Substitutions in an antibody Fv modelled against Denitrovibrio acylphosphatase

Target, Denitrovibrio acylphosphatase: MNRLHAVVYGRVQGVGYRAVVQKRAATLGVCGYVRNMPDGTVEIVAEGTEQVLIDLIDIANEGSGWCSVEKIDVAYSAAEGNLEDFSIAY

Starting Fv, with heavy (HC) and light (LC) chains each numbered sequentially: VH: QVQLQQSGPGLVKPSQTLSLTCGISGDSISKFGHSWNWLRQSPSRGLEWLGRTFYTGYWRNDYAVSMKSRITINPDTSRNQFSLQLNSVTPEDTAVYYCARFTLTYIGGKLIYKGVWGRGTLVTVSS VL: QSVLTQPPSASGTPGQRVTISCSGSSSNIGGFSVNWYQQVPGKPPKLLIYYNGKRASGVSDRFSGSKSGTSASLAISGLQSEDEADYYCEAWDSSLKAPVFGGGTKLTVL

Computed backbone of the complex, before any changes:
Amino acid sequence: MNRLHAVVYGRVQGVGYRAVVQKRAATLGVCGYVRNMPDGTVEIVAEGTEQVLIDLIDIANEGSGWCSVEKIDVAYSAAEGNLEDFSIAY
Amino acid sequence: QVQLQQSGPGLVKPSQTLSLTCGISGDSISKFGHSWNWLRQSPSRGLEWLGRTFYTGYWRNDYAVSMKSRITINPDTSRNQFSLQLNSVTPEDTAVYYCARFTLTYIGGKLIYKGVWGRGTLVTVSS
Amino acid sequence: QSVLTQPPSASGTPGQRVTISCSGSSSNIGGFSVNWYQQVPGKPPKLLIYYNGKRASGVSDRFSGSKSGTSASLAISGLQSEDEADYYCEAWDSSLKAPVFGGGTKLTVL
């Protein structure tokens, strides 16, 4: 089990991005959250297997038709086991 | 044009603490997605990752399992540098020590993993 | 013991093509991109190839990389005397939660 921290850059706030990510991430069975950051980026924190987390990054990159993802900075670490079902955080 | 500049003593006596510092220019130690790593290289063991520190809203450390009991890596945000302390050294800790910035970025549909390395510091452990 | 397996040596004559293999597992090369480093004696490792096959800035197009399954390969075409160096593969390992390296391949240009 790994922990993913990701920061999503681009046109990703105010465009329904978090809702799309949350809906699609729920089908993966991953624990974690997605939230807006004050600098205009979106943070994703999740725990799962390496393949599930790769699939989550792909979902985050696809977003929706109203958004534009430029890049995603990624950090992997050991799972901490303290995350709940994937949700939108504030 | 990130540059990493290492400093610290090249000779350490057995049972003492090896201490090295890596200064960062052209980047911020607090930048998300950048991890600040120590590695070493010797003829007998080759290239070994020792550990890292990185910022994801709070500071995190990861250490190689073999090193966990002896190693500390600390960020210093005010000086834009990070340090290595390795306790209780023996002659088997003699190596060239490197600091490195590793990044992992998803761009163009691909995960890209890159490293920028310091010049290395030979540390000899001898009485 | 290196986690990734490389041949300890390789050789070729100027102008030839040489390949260096790197064998790993599903927890590293199978799931994550491979980097290649060149190391000239007395200097730090220098990034040659990232993301399996992309050349770092300033690296000659004589260097190419590829990955298949849990193995990776570095190819050097048009071999030159300055290519004589040690070459290391590297990948993230999800089981160890750390980067892992090959043992290195010493390339001799005859």
């Amino acid at each position: 089990m790994n922990r993913l921290h990701a920061v999503v850059y681009g046109r990703v706030q105010g465009v329904g991005y978090r809702a799309v990510v949350q809906k699609r991430a729920a089908t993966l069975g991953v624990c974690g959250y997605v939230r807006n950051m004050p600098d205009g980026t979106v943070e994703i924190v999740a725990e799962g297997t390496e393949q599930v987390l790769i699939d989550l990054i792909d979902i985050a990159n696809e977003g929706s038709g109203w958004c534009s993802v430029e890049k995603i900075d990624v950090a992997y670490s050991a799972a901490e086991g303290n995350l709940e079902d994937f949700s939108i955080a504030y | 044009q990130v540059q990493l500049q290492q400093s610290g003593p090249g000779l350490v006596k057995p049972s003492q603490t090896l201490s090295l510092t890596c200064g960062i220019s052209g980047d911020s130690i607090s930048k998300f997605g950048h991890s600040w790593n120590w590695l070493r290289q010797s003829p007998s063991r080759g290239l070994e990752w020792l550990g890292r520190t990185f910022y994801t809203g709070y500071w995190r450390n990861d250490y190689a399992v073999s090193m966990k009991s002896r190693i500390t890596i600390n960020p210093d945000t005010s000086r834009n540098q990070f340090s290595l302390q390795l306790n209780s050294v023996t002659p088997e800790d003699t190596a060239v020590y490197y600091c490195a910035r590793f990044t992992l970025t998803y761009i163009g549909g691909k995960l890209i993993y890159k490293g920028v390395w310091g010049r290395g510091t030979l540390v000899t452990v001898s009485s | 013991q290196s986690v990734l397996t490389q041949p300890p040596s390789a050789s070729g004559t100027p102008g030839q093509r040489v390949t260096i293999s790197c064998s790993g597992s599903s927890s590293n090369i199978g799931g994550f991109s491979v980097n290649w480093y060149q190391q000239v004696p007395g200097k730090p490792p220098k990034l040659l190839i990232y993301y399996n096959g992309k050349r770092a800035s300033g690296v000659s197009d004589r260097f190419s990389g590829s990955k298949s399954g849990t193995s990776a390969s570095l190819a050097i075409s048009g071999l030159q005397s300055e290519d004589e160096a040690d070459y290391y593969c590297e990948a993230w390992d999800s089981s160890l939660k750390a980067p892992v390296f090959g043992g290195g391949t010493k390339l001799t240009v005859l």

All structures and outcomes below were predicted by computation, and none was checked by experiment.

Candidate 1. HC Thr56→Ile altered a contact with target His5, and HC Gly108→Arg replaced a CDR-H3 residue with no stable partner. Predicted binding was improved over the start, and this became the current lead. HC Ile56 still touched target His5, while HC Arg108 formed a main-chain hydrogen bond with target Glu70. The added backbone pairing may have outweighed hydrogen bonds lost to target Asp58 and Glu50.

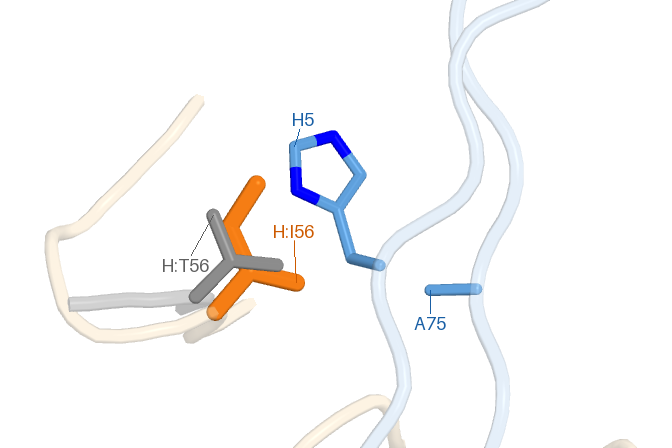
HC Thr56→Ile beside target His5 and Ala75, with the old side chain gray, the new one orange and target residues blue. These views use one predicted model apiece and draw its polar contacts as dashes; a bond that most other predictions lack is treated as absent in the text.

Candidate 2. HC Ile56→Asn, at target His5, accompanied HC Tyr106→Ala. The tyrosine had rested against target Ile57 and Val74 and paired its backbone with target Ile72. The calculation strongly disfavored the combination. No reliable binding geometry emerged, possibly because both substitutions removed nonpolar surface.

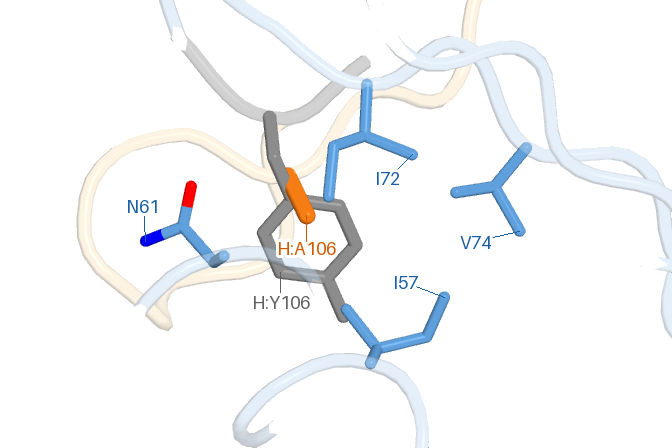
HC Tyr106→Ala with target Ile57, Asn61, Ile72 and Val74.

Candidate 3. HC Arg52→Tyr and Arg60→Leu replaced, respectively, a hydrogen-bond donor to the target Tyr76 backbone and a salt-bridge partner of target Glu80. HC Ile107→Gly, near target Lys71, and LC Lys97→Asn, at target Ala78, were also included. The set was predicted to be severely damaging. The Fv could not be placed with confidence, so the loss of the arginines' polar contacts was only one possible cause.

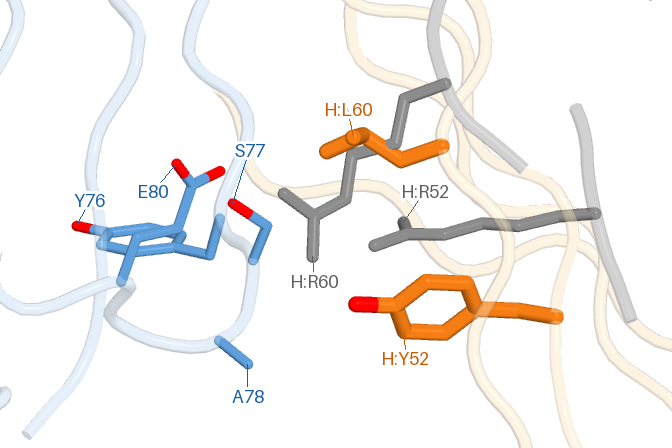
HC Arg60→Leu and Arg52→Tyr with target Tyr76, Ser77, Ala78 and Glu80.

Candidate 4. HC Arg52→Leu, at the target Tyr76 backbone, was combined with LC Phe32→Arg, at target Glu50, and HC Leu104→Ser, which shortened a side chain lying against target Val74 and Tyr76. The modelled interaction became weaker. HC Leu52 made no lasting contact, and HC Ser104 kept only the backbone bond to target Val74. A new salt bridge from LC Arg32 to target Glu50 apparently did not offset these losses.

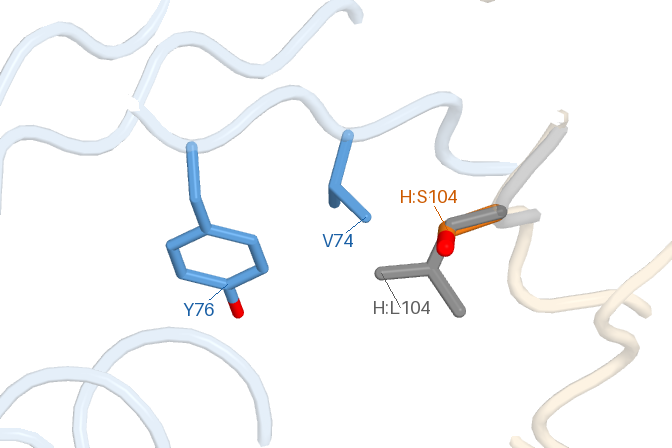
HC Leu104→Ser with target Val74 and Tyr76.

Candidate 5. HC Lys31→Thr removed a positive charge near target Lys71, HC Gly57→Phe enlarged a residue without steady contacts, and LC Phe32→Leu altered the packing at target Glu50. The calculation favored this candidate, which became the current lead. HC Phe57 covered target Val7, Met37 and Glu43, and LC Leu32 stayed against target Glu50. Both the added aromatic packing across the target's strands and reduced charge repulsion may have contributed.

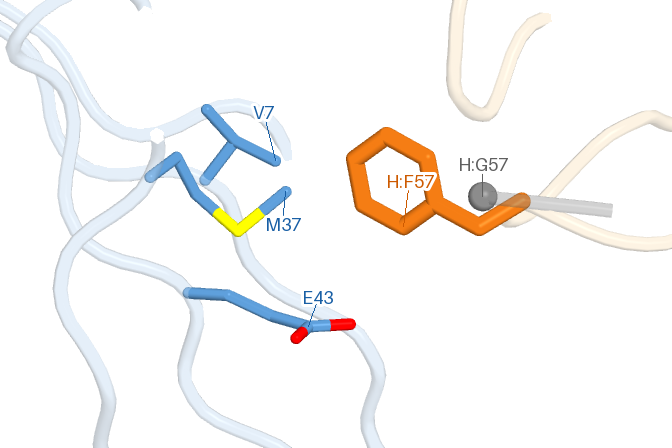
HC Gly57→Phe with target Val7, Met37 and Glu43.

Candidate 6. HC Phe32→Tyr added a hydroxyl to a ring seated on target His5, Ala6, Val7 and Asp73. HC Thr105→Val removed one from a residue hydrogen-bonded to that aspartate. Predicted binding was greatly reduced. HC Tyr32 retained only target Val7, and HC Val105 touched target Lys71 and Asp73 without the bond. Each position had probably acquired a polarity unsuited to its surroundings.

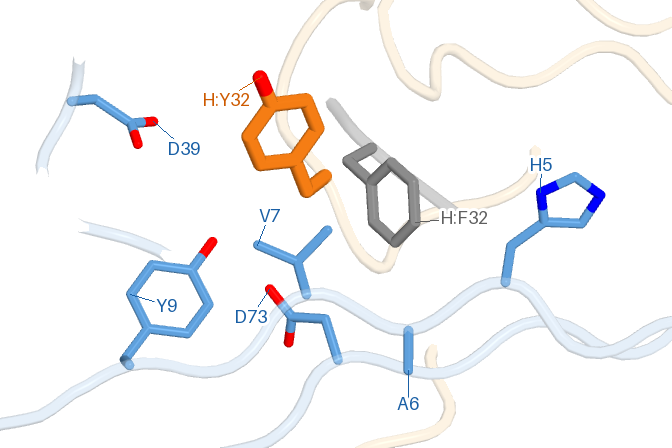
HC Phe32→Tyr with target His5, Ala6, Val7 and Asp73.

Candidate 7. The substitutions were HC Arg60→Lys at target Ser77, Ala78 and Glu80, HC Leu104→Trp at target Val74 and Tyr76, HC Ile107→Lys at target Lys71, and LC Gly31→Arg near target Glu50. Together they were predicted to be very harmful. HC Lys60 preserved the salt bridge, but CDR-H3 lost its backbone bonds to target Val74 and Glu70 and its hydrogen bond to target Asp73. The bulky indole, or a lysine brought near another lysine, may have displaced the loop.

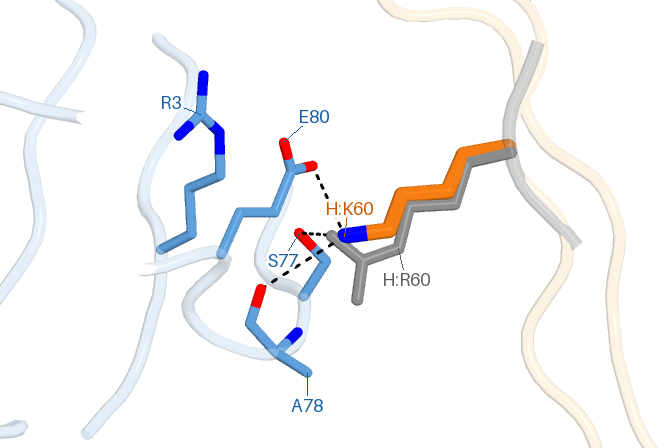
HC Arg60→Lys with target Arg3, Ser77, Ala78 and Glu80.

Candidate 8. HC Ile56→Leu, Phe57→Leu and Tyr58→Lys changed a CDR-H2 segment that had touched target His5, Val7, Met37, Glu43 and Glu80. The modelled interaction weakened sharply. HC Leu57 met target His5 instead of the patch the phenylalanine had covered, HC Lys58 lacked the tyrosine's hydrogen bonds, and HC Arg52 released target Tyr76. Removing both rings plausibly changed how the whole loop sat.

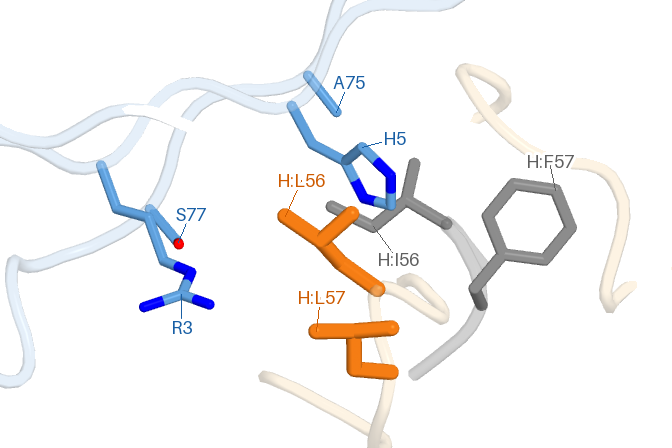
HC Phe57→Leu and Ile56→Leu with target Arg3, His5, Ala75 and Ser77, the earlier binder superposed on the new pose.

Candidate 9. HC Phe54→Ile, at target Ala75, was joined by HC Thr105→Arg, at target Lys71 and Asp73, and LC Leu32→His, at target Glu50. Predicted binding was essentially unchanged, and the current lead was kept. HC Arg105 formed a salt bridge with target Asp73 but lay near the positive target Lys71, while the other two new side chains made only glancing contact. Gains and losses seemed to cancel.

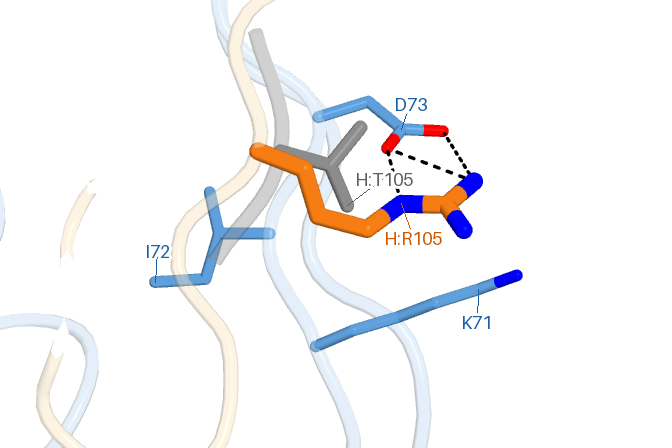
HC Thr105→Arg with target Lys71, Ile72 and Asp73.

Candidate 10. HC Arg60→Asn removed the charge facing target Glu80, and HC Tyr106→Gln removed the ring on target Ile57, Asn61 and Val74. HC Gly109→Ser and LC Tyr51→Glu changed residues that had grazed target Asn61 and Ile54, respectively. This candidate was heavily disfavored by the calculation. The resulting complex was too uncertain for its contacts to explain why.

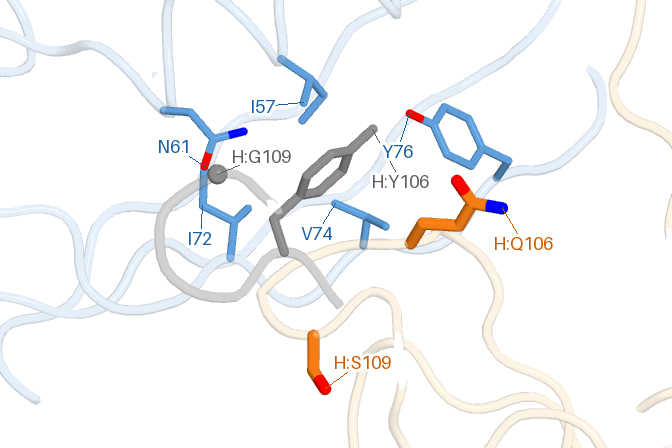
HC Tyr106→Gln and Gly109→Ser, overlaid on the current lead's pose, with target Ile57, Asn61 and Val74.

Candidate 11. HC Arg60→Ser and Tyr106→His put smaller side chains opposite target Glu80 and the target Ile57, Asn61 and Val74 patch, respectively. Predicted binding fell steeply. HC Ser60 had no stable partner, and HC His106 lost target Asn61 while keeping its other contacts. Insufficient reach at either position could have been responsible.

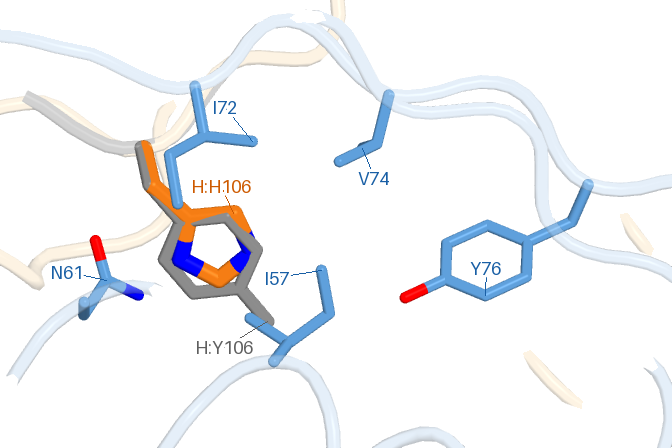
HC Tyr106→His with target Ile57, Asn61, Ile72 and Val74.

Candidate 12. HC Leu104→Asn, at target Val74 and Tyr76, and the reversion LC Leu32→Phe, at target Glu50, came with HC Ile29→Val and LC Pro99→Trp, at positions lacking steady contacts. The set was predicted to be advantageous and became the current lead. HC Asn104 kept both packing and backbone pairing with target Val74. LC Phe32, Trp92 and Trp99 gathered around target Met1, and LC Ser33 hydrogen-bonded to target Glu50. Methionine packs well against aromatic rings, so this cluster was a plausible source of the gain, although no substitution was tested alone.

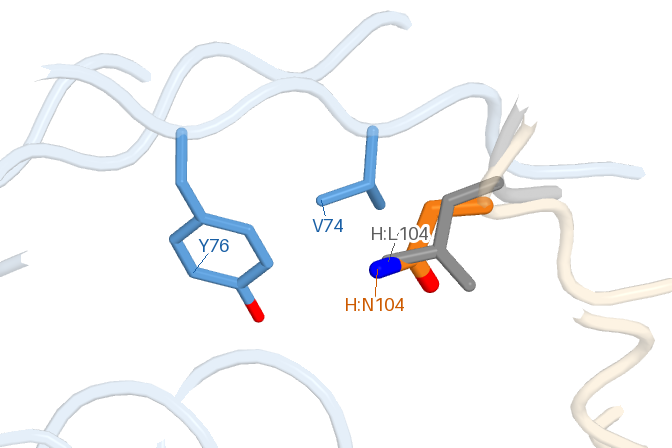
HC Leu104→Asn with target Val74 and Tyr76.

Candidate 13. HC Thr31→His changed a residue with no stable partner, HC Gly33→Phe one that skimmed target Val74 and Ala75, and HC Arg52→Leu the donor to the target Tyr76 backbone. The modelled interaction became much weaker. HC Phe33 took over target His5, Ala6 and Asp73 from HC Phe32, and HC Leu52 made no lasting contact. The new ring apparently competed for occupied surface while the arginine's bond was forfeited.

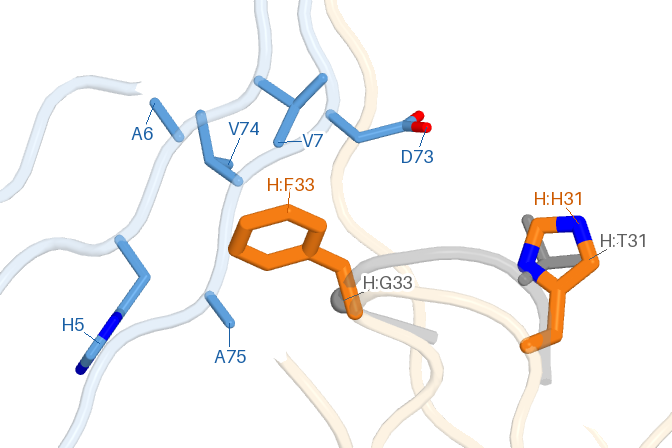
HC Gly33→Phe and Thr31→His with target His5 to Val7 and Asp73 to Ala75.

Candidate 14. HC Arg108→Gly and LC Ser33→Tyr replaced residues hydrogen-bonded to target Glu70 and Glu50, respectively. The pair was predicted to be highly damaging. Both contacts became marginal, although HC Tyr58 gained bonds to target His5 and Glu80. Glycine may have loosened the backbone pairing, and tyrosine may have been too large for the serine's site.

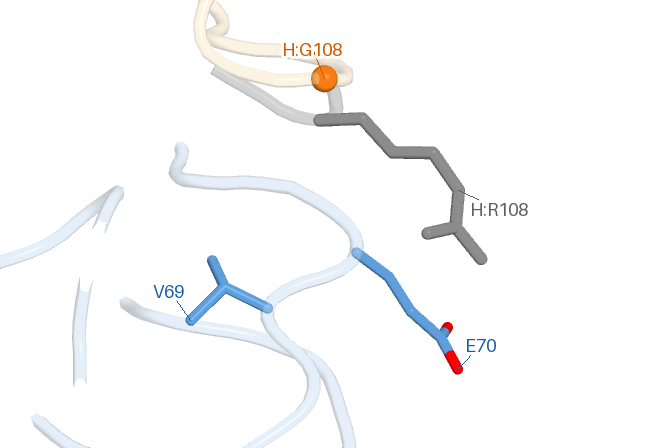
HC Arg108→Gly with target Val69 and Glu70.

Candidate 15. HC His34→Tyr enlarged a residue in faint contact with target Asp73, and HC Arg60→His replaced the salt-bridge partner of target Glu80. The calculation disfavored them by a wide margin. No dependable complex was obtained, leaving crowding at the first site and lost charge at the second as conjectures.

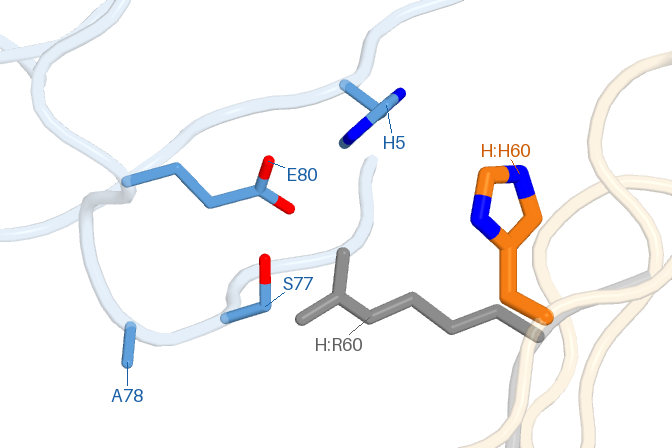
HC Arg60→His with target His5, Ser77, Ala78 and Glu80.

Candidate 16. HC Thr105→Arg, at target Lys71 and Asp73, was paired with HC Tyr106→Trp, at target Ile57, Asn61, Ile72 and Val74. Predicted binding was far lower. HC Trp106 kept the tyrosine's contacts, and HC Arg105 again bridged to target Asp73 close to target Lys71. The contacts did not explain so large a drop, since the same arginine had been tolerated in candidate 9.

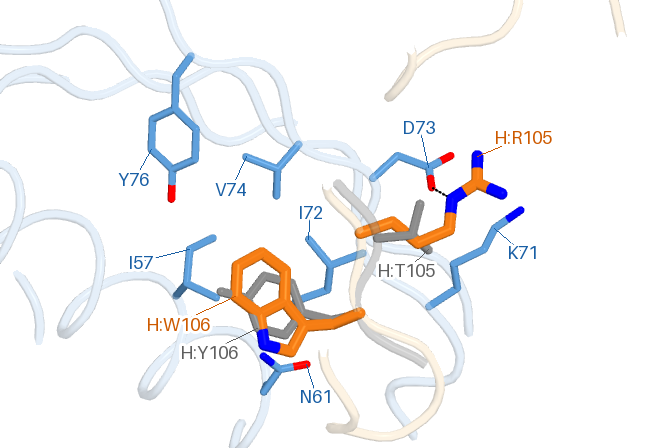
HC Tyr106→Trp and Thr105→Arg with target Ile57, Asn61 and Lys71 to Val74.

Candidate 17. HC Arg60→Lys and LC Phe32→Tyr were conservative changes at target Glu80 and Met1, respectively. They were predicted to be roughly harmless, and the current lead was retained. HC Lys60 touched target Ser77 without the salt bridge, and LC Tyr32 only brushed target Met1 and Asn2. This suggested that a long basic side chain at HC position 60 mattered more than that particular ion pair.

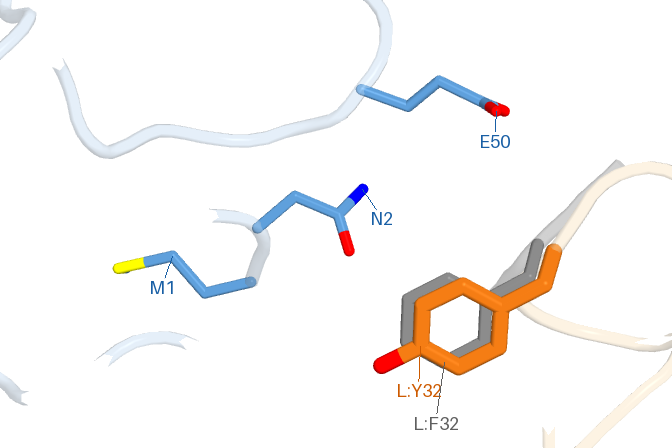
LC Phe32→Tyr with target Met1, Asn2 and Glu50.

Candidate 12 was the best overall, with a confidently modelled interface and predicted binding much improved over the start. It carried HC Ile29→Val, Lys31→Thr, Thr56→Ile, Gly57→Phe, Leu104→Asn and Gly108→Arg, together with LC Pro99→Trp.

Final Fv: VH: QVQLQQSGPGLVKPSQTLSLTCGISGDSVSTFGHSWNWLRQSPSRGLEWLGRTFYIFYWRNDYAVSMKSRITINPDTSRNQFSLQLNSVTPEDTAVYYCARFTNTYIRGKLIYKGVWGRGTLVTVSS VL: QSVLTQPPSASGTPGQRVTISCSGSSSNIGGFSVNWYQQVPGKPPKLLIYYNGKRASGVSDRFSGSKSGTSASLAISGLQSEDEADYYCEAWDSSLKAWVFGGGTKLTVL

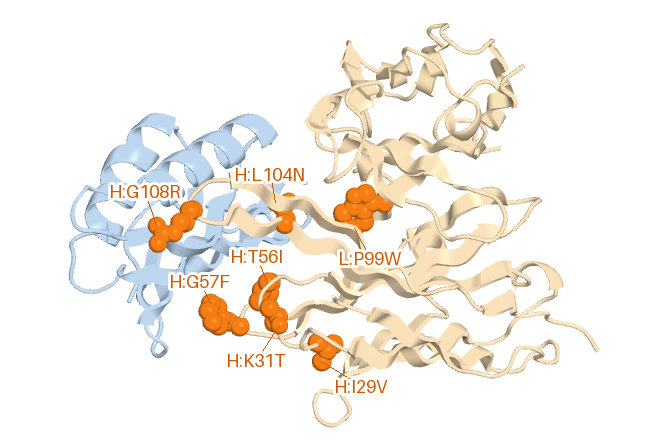
The final complex, with the target pale blue, the binder pale orange and side chains that differ from the start as orange spheres.

The predictions favored a binder whose CDR-H3 paired along the target's strand, with the backbones of HC positions 104, 106 and 108 bonded to target Val74, Ile72 and Glu70. The preferred designs had leucine or asparagine at HC 104, threonine at HC 105 facing target Asp73, tyrosine at HC 106 and arginine at HC 108. Aromatic packing surrounded this core, with HC Phe32 on target His5 to Val7, HC Phe57 on target Val7, Met37 and Glu43, and LC Phe32, Trp92 and Trp99 around target Met1. Polar support came from HC Arg52 at the target Tyr76 backbone, a long basic residue at HC 60 and the small LC Ser33 at target Glu50.

The calculation disfavored candidates that replaced HC Arg52 or Tyr106, put a shorter neutral residue at HC 60, stripped the rings from HC 57 and 58, or added bulk at HC 32, HC 33, HC 104 or LC 33. Because every candidate combined substitutions, these preferences for individual positions remained inferences.